Designing a minibinder against Arabidopsis PsbP domain-containing protein 6

A loop phenylalanine, with a proline beside it and acidic residues nearby, is the landmark of this site on the target, chloroplastic PsbP domain-containing protein 6 from Arabidopsis thaliana. All structures and outcomes here came from computation, with nothing measured at the bench.

Target sequence: REVEVGSYLPLSPSDPSFVLFKAKPSDTPALRAGNVQPYQFVLPPNWKQLRIANILSGNYCQPKCAEPWIEVKFENEKQGKVQVVASPLIRLTNKPNATIEDLGEPEKVIASLGPFVTGNSYDSDELLKTSIEKIGDQTYYKYVLETPFALTGSHNLAKATAKGSTVVLFVVSATEKQWQSSQKTLEAILDSFQL

Starting binder, 64 residues: QHFNFSADELEAIAKYMRRQLEQYARELLRNGRGGREERRRYRELEREMRRFARELYRAYREQQ

At the start, the target's Phe149 lay against binder residues Met17, Arg18 and Leu21 from helix 1, and Met49, Arg50 and Ala53 from helix 2. Each candidate was made from the template, meaning the best design so far.

1. With threonine in place of Tyr57 in helix 2, the binder was predicted to bind more weakly. The tyrosine had rested against the target's Glu146, Pro148 and Glu176 and hydrogen-bonded to His155 and Glu176. This candidate could not be placed reliably, but threonine was plausibly too short to span that surface.

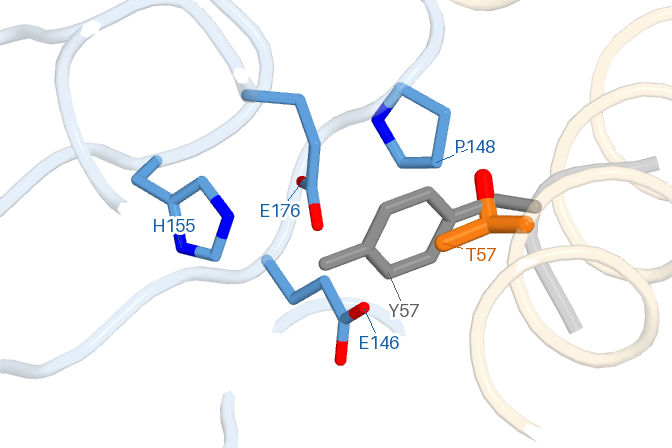
Threonine (orange) in place of Tyr57 (gray), with target residues Glu146, Pro148, His155 and Glu176 in blue. Here and below, any dashes link polar atoms that lie close in one sampled model; the text follows the consensus of the predictions, so the two can differ.

2. Glycine in place of Arg50 in helix 2 raised predicted affinity. The arginine had hydrogen-bonded to the target's Ser121, paired with Glu126 and touched Asp123 and Phe149, whereas glycine only grazed Phe149. Binder Arg18 gained contact with target Asn120, but the contacts did not readily explain the improvement. Gly50 entered the template.

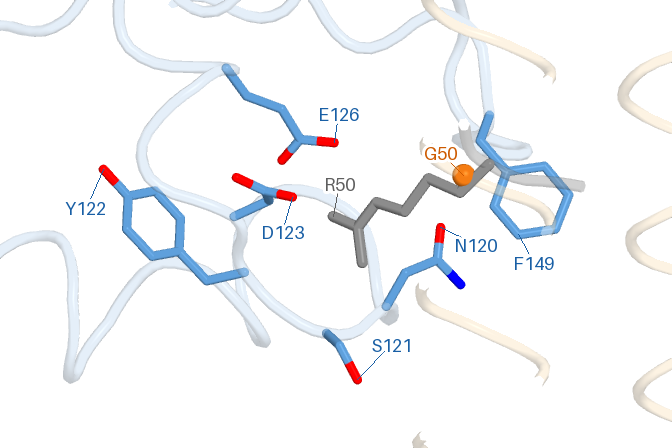
Glycine in place of Arg50, near target Ser121, Asp123, Glu126 and Phe149.

3. Phenylalanine in place of Met17, together with valine in place of Gly50, was predicted to destabilize the complex severely. Both positions had bordered the target's Phe149, so the added bulk may have crowded that ring. No trustworthy arrangement emerged, and neither edit could be blamed alone.

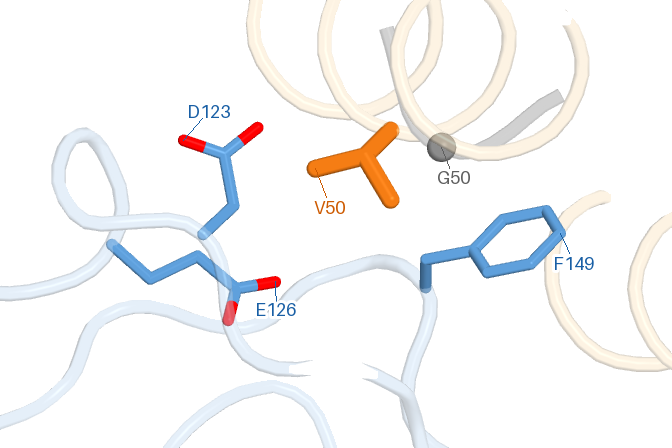
Valine in place of Gly50, with target Asp123, Glu126 and Phe149.

4. Histidine in place of Arg54 in helix 2 left predicted affinity about level. Salt bridges to the target's Asp123 and Glu126 gave way to a hydrogen bond and packing with Glu126, while contact with Pro148 persisted. The new interactions may have offset the lost charge pairing. The template kept arginine.

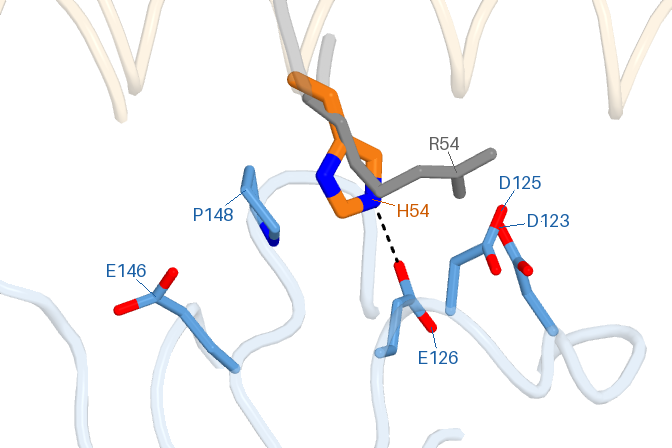
Histidine in place of Arg54, with target Asp123, Glu126 and Pro148.

5. A candidate with aspartate in place of Glu11 in helix 1 and arginine in place of Gly50 was predicted to bind more tightly, and became the template. Glu11 had simply leaned on the target's Thr175; the shorter aspartate also met Glu176 and hydrogen-bonded to the backbone of Glu176 and Lys177. Backbone NH groups near the start of a helix are good partners for a carboxylate. Arg50 recovered its links to target Ser121 and Glu126. Since this restored the original residue, Asp11 was the only difference from the starting binder and accounted for the net gain over it.

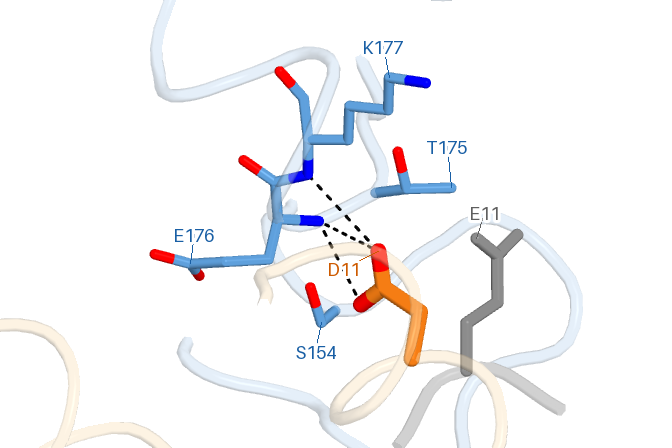
Aspartate in place of Glu11, beside target Thr175, Glu176 and Lys177.

6. Predicted affinity fell with phenylalanine in place of Tyr57. Either ring sat against the target's Pro148, Ser154 and Glu176, so local contacts did not show why removing the hydroxyl mattered. Losses elsewhere, including a hydrogen bond from binder Glu46 to target Ser121, may have contributed.

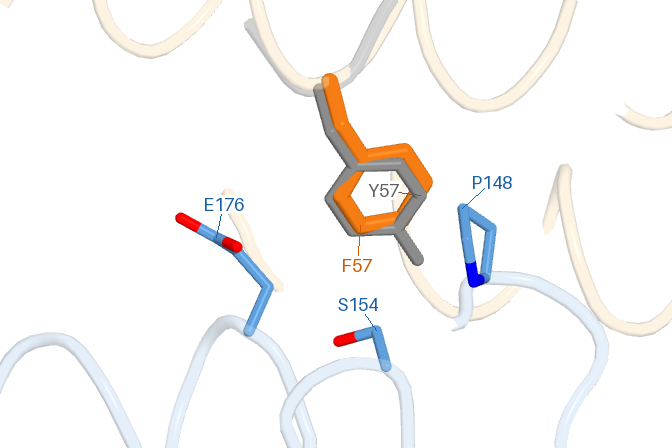
Phenylalanine in place of Tyr57, with target Pro148, Ser154 and Glu176.

7. Tyrosine in place of Arg50 and lysine in place of Tyr57 gave a candidate predicted to bind far more weakly. The edits removed both the charge that had paired with target Glu126 and the ring that had covered target Pro148. The modelled complex was too uncertain to reveal new contacts, and the two effects could not be separated.

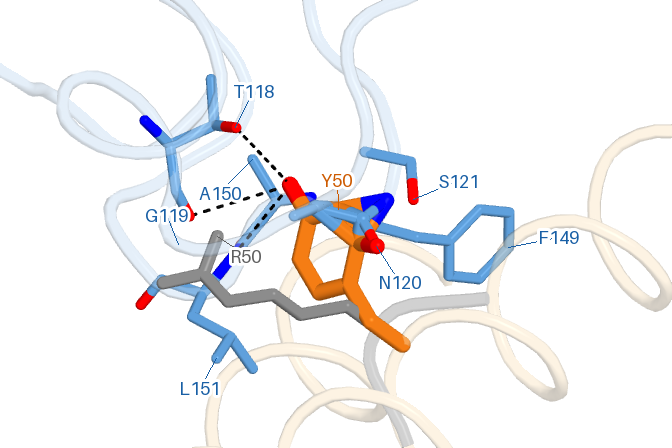
Tyrosine in place of Arg50, with the old binder overlaid on the new pose near target Asn120, Ser121 and Phe149.

8. Threonine in place of Ser6, in a loop, plus methionine in place of Tyr57 was predicted to destabilize the complex. Neither residue at position 6 engaged the target steadily. Methionine retained the target's Pro148 and Ser154 and exchanged Glu176 for Glu146 and His155, while binder Met17 came away from target Phe149. Position 57 seemed the likelier cause, though this candidate did not isolate it.

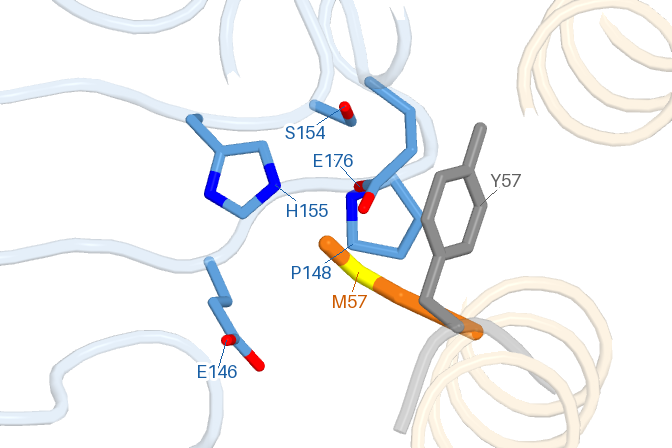
Methionine in place of Tyr57, among target Glu146, Pro148, Ser154 and His155.

9. With tryptophan in place of Tyr57, predicted affinity fell sharply. The indole still touched the target's Pro148 and Ser154 and even hydrogen-bonded to Glu176. However, binder Ala14 and Ala53 lost contact with target Pro148 and Phe149, respectively, and binder Arg54 lost its salt bridge to Glu126. The larger ring may have nudged the helices out of position.

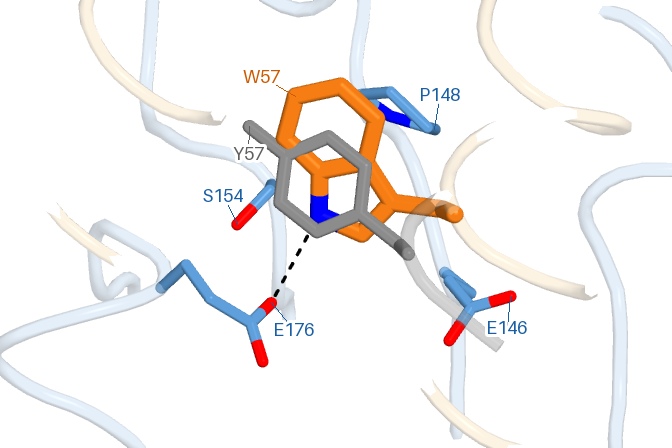
Tryptophan in place of Tyr57, with target Pro148, Ser154 and Glu176.

10. The candidate carrying tyrosine in place of Arg58 in helix 2 was predicted to bind more weakly. Arginine had lain along the target's Glu146 and formed a salt bridge with it. The neutral tyrosine hardly reached that residue, suggesting that positive charge was useful here.

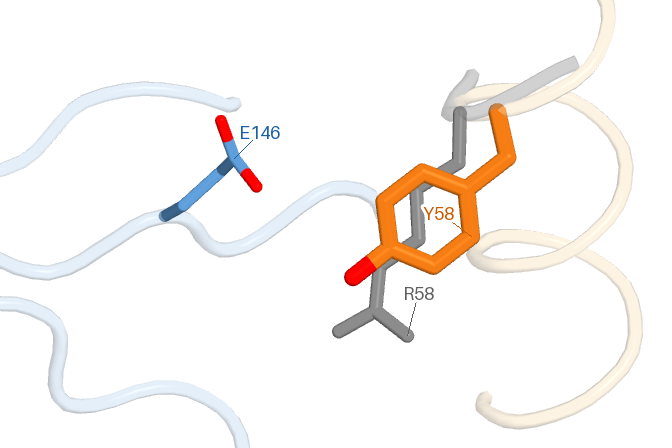
Tyrosine in place of Arg58 near target Glu146, with the old binder superimposed on the new pose.

11. Aspartate in place of Ala7 in helix 1, combined with tyrosine in place of the terminal Gln64, was predicted to destabilize the complex greatly. Alanine had fitted against the target's Glu176 and Lys177; aspartate stayed there but brought a negative charge close to Glu176. Binder Asp11 also lost its hydrogen bond to the Lys177 backbone, and Tyr64 found no lasting partner. Charge repulsion was a reasonable explanation, although the aspartate was never tested alone.

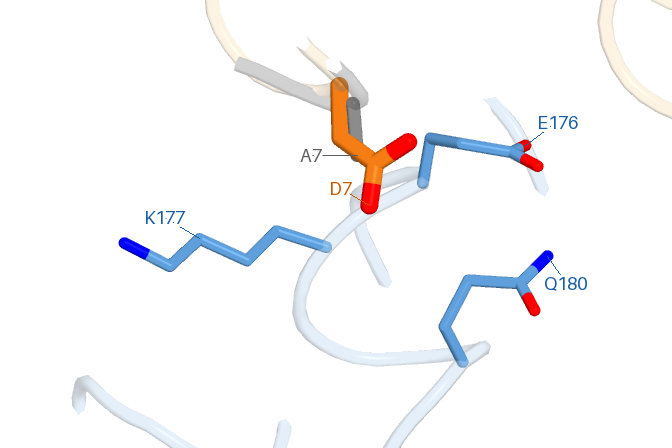
Aspartate in place of Ala7, beside target Glu176, Lys177 and Gln180.

12. Asparagine in place of Gln64 lowered predicted affinity. Glutamine had only brushed the target's Gln180, and the shorter amide made no consistent contact. That small difference explained little, though binder Tyr60 and Arg61 also lost their packing against target Glu176.

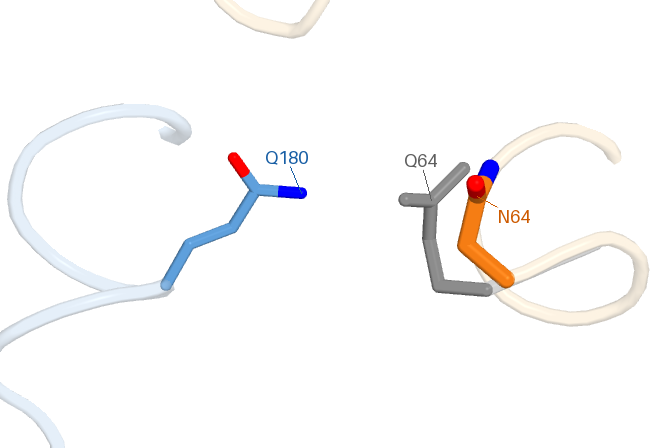
Asparagine in place of Gln64, with target Gln180.

13. Glutamine in place of Asp8 in helix 1 made no clear difference to predicted affinity and was not kept. A hydrogen bond to the target's Lys177 replaced the salt bridge, and packing against the lysine remained. A neutral polar partner apparently sufficed.

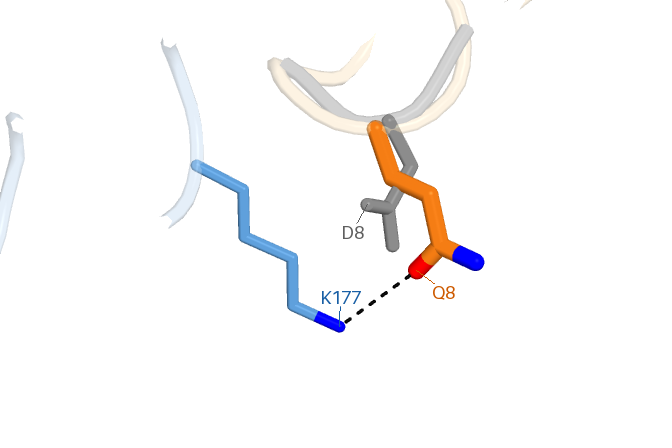
Glutamine in place of Asp8, beside target Lys177.

14. Tryptophan in place of Tyr60 in helix 2 was predicted to stabilize the complex. Both rings lay against the target's Glu176 and Gln180, and the tyrosine's hydrogen bond to Gln180 was lost. The broader indole may have more than compensated by covering those side chains better. Trp60 joined the template.

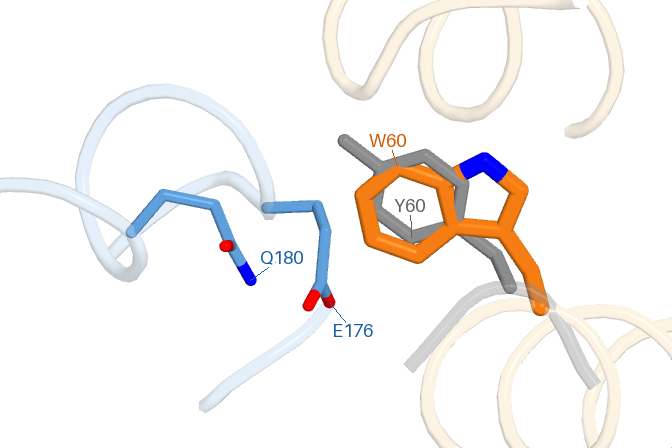
Tryptophan in place of Tyr60, with target Glu176 and Gln180.

15. Predicted affinity held steady with tryptophan in place of Tyr42 in helix 2. Neither ring made sustained contact with the target, which probably explained the indifference. Tyr42 stayed.

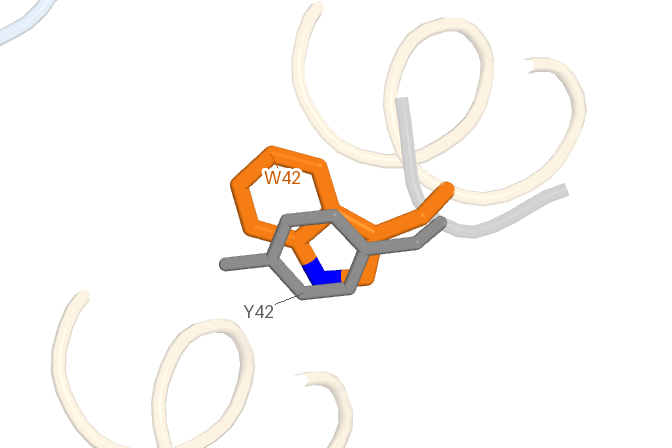
Tryptophan in place of Tyr42, with no target residue near enough to be drawn.

16. Methionine in place of Tyr57, now as a single edit, gave a candidate predicted to bind about as tightly as the template, and it was not adopted. The flexible hydrophobic chain kept the target's Pro148 and Ser154 and traded Glu176 for Glu146. The contrast with candidate 8 could have reflected either the presence of Trp60 or the absence of Thr6.

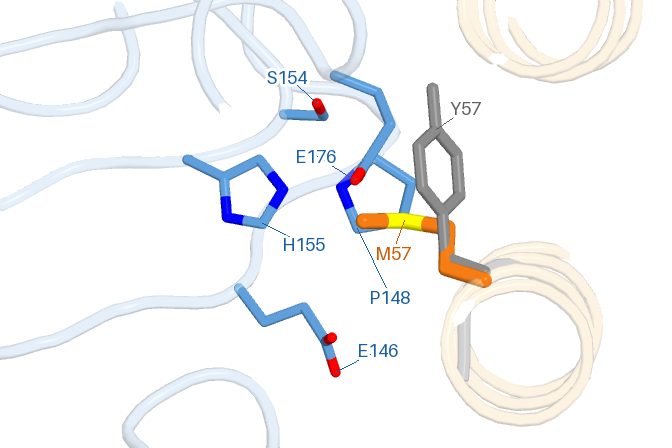
Methionine in place of Tyr57, with target Glu146, Pro148, Ser154 and Glu176.

17. Phenylalanine in place of Tyr57 left predicted affinity essentially unchanged this time, and the template retained tyrosine. The ring again preserved contact with the target's Pro148, Ser154 and Glu176. Only Trp60 distinguished this candidate from candidate 6, so the nearby indole may have made the hydroxyl dispensable.

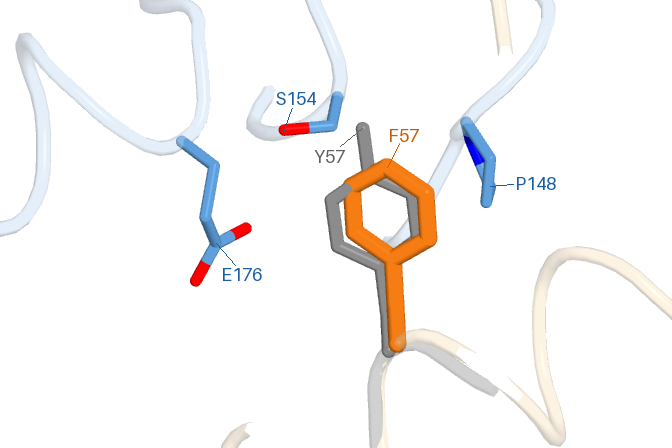
Phenylalanine in place of Tyr57, beside target Pro148, Ser154 and Glu176.

18. With glutamate in place of Asp8, the complex was predicted to be about as stable as before, so Asp8 remained. The longer acid maintained both packing and the salt bridge with target Lys177. Binder Arg47 gained salt bridges to target Asp123 and Asp125 while binder Trp60 lost its packing, changes that may have cancelled out.

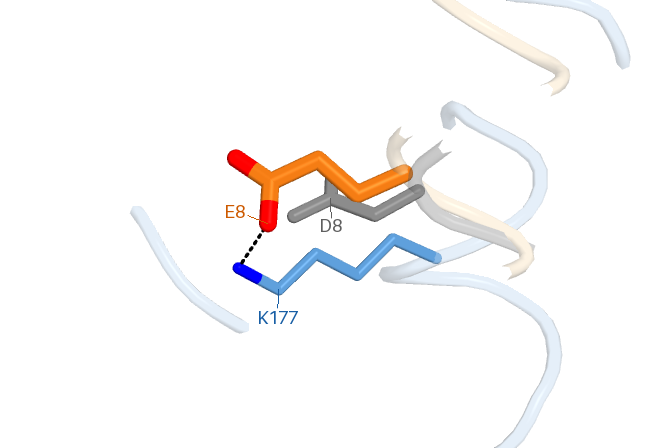
Glutamate in place of Asp8, with target Lys177.

19. Alanine in place of Trp60 caused a large fall in predicted affinity. The indole had covered the target's Glu176 and Gln180, whereas the methyl group held on to neither. Binder Arg61 also lost its hydrogen bond to target His155. The order of tryptophan, tyrosine and alanine was consistent with a need for broad packing at this position.

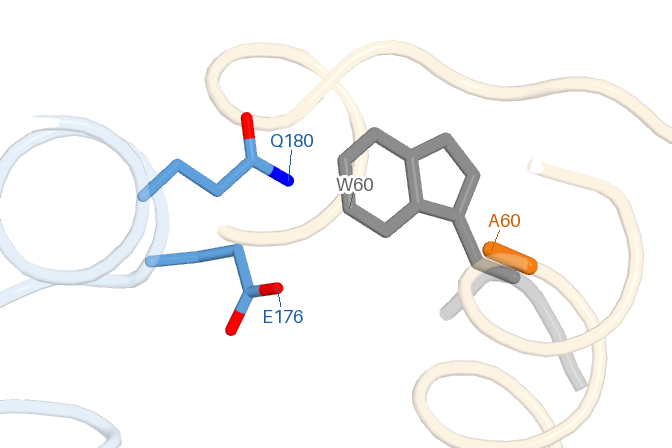
Alanine in place of Trp60, with target Glu176 and Gln180.

The best design overall was candidate 14: QHFNFSADELDAIAKYMRRQLEQYARELLRNGRGGREERRRYRELEREMRRFARELYRAWREQQ

It carried aspartate in place of Glu11 and tryptophan in place of Tyr60. It was predicted to bind far more tightly than the starting binder, and its interface was modelled with confidence.

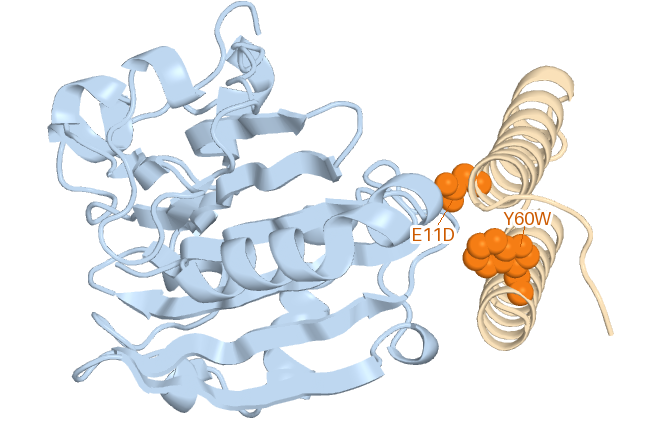
The final complex, with the target in pale blue, the binder in pale orange and the side chains that differ from the start as orange spheres.

For this target, the predictions favored a close-fitting, largely nonpolar cradle around its Pro148 and Phe149, supplied by binder Ala14, Met17, Arg18, Leu21, Met49 and Ala53. Around that core, binder arginines at 50, 54, 58 and 61 paired with the target's Asp123, Glu126, Glu146 and Glu176. These were not all essential: tyrosine at 58 was unfavorable, but histidine at 54 was tolerated and glycine at 50 improved on the start.

The lasting predicted gains lay along the target's Thr175 to Gln180 stretch, which favored a short carboxylate at binder position 11 to meet its backbone and a large aromatic at 60. Position 8 accepted aspartate, glutamate or glutamine opposite target Lys177. Tyrosine was the safest choice at 57, with phenylalanine and methionine matching it only in designs containing Trp60.

The predictions argued against threonine or tryptophan at 57, alanine at 60 and asparagine at 64. Less certainly, because the edits came in pairs, they also disfavored an acid at 7 beside target Glu176, phenylalanine at 17 with valine at 50, and tyrosine at 50 with lysine at 57.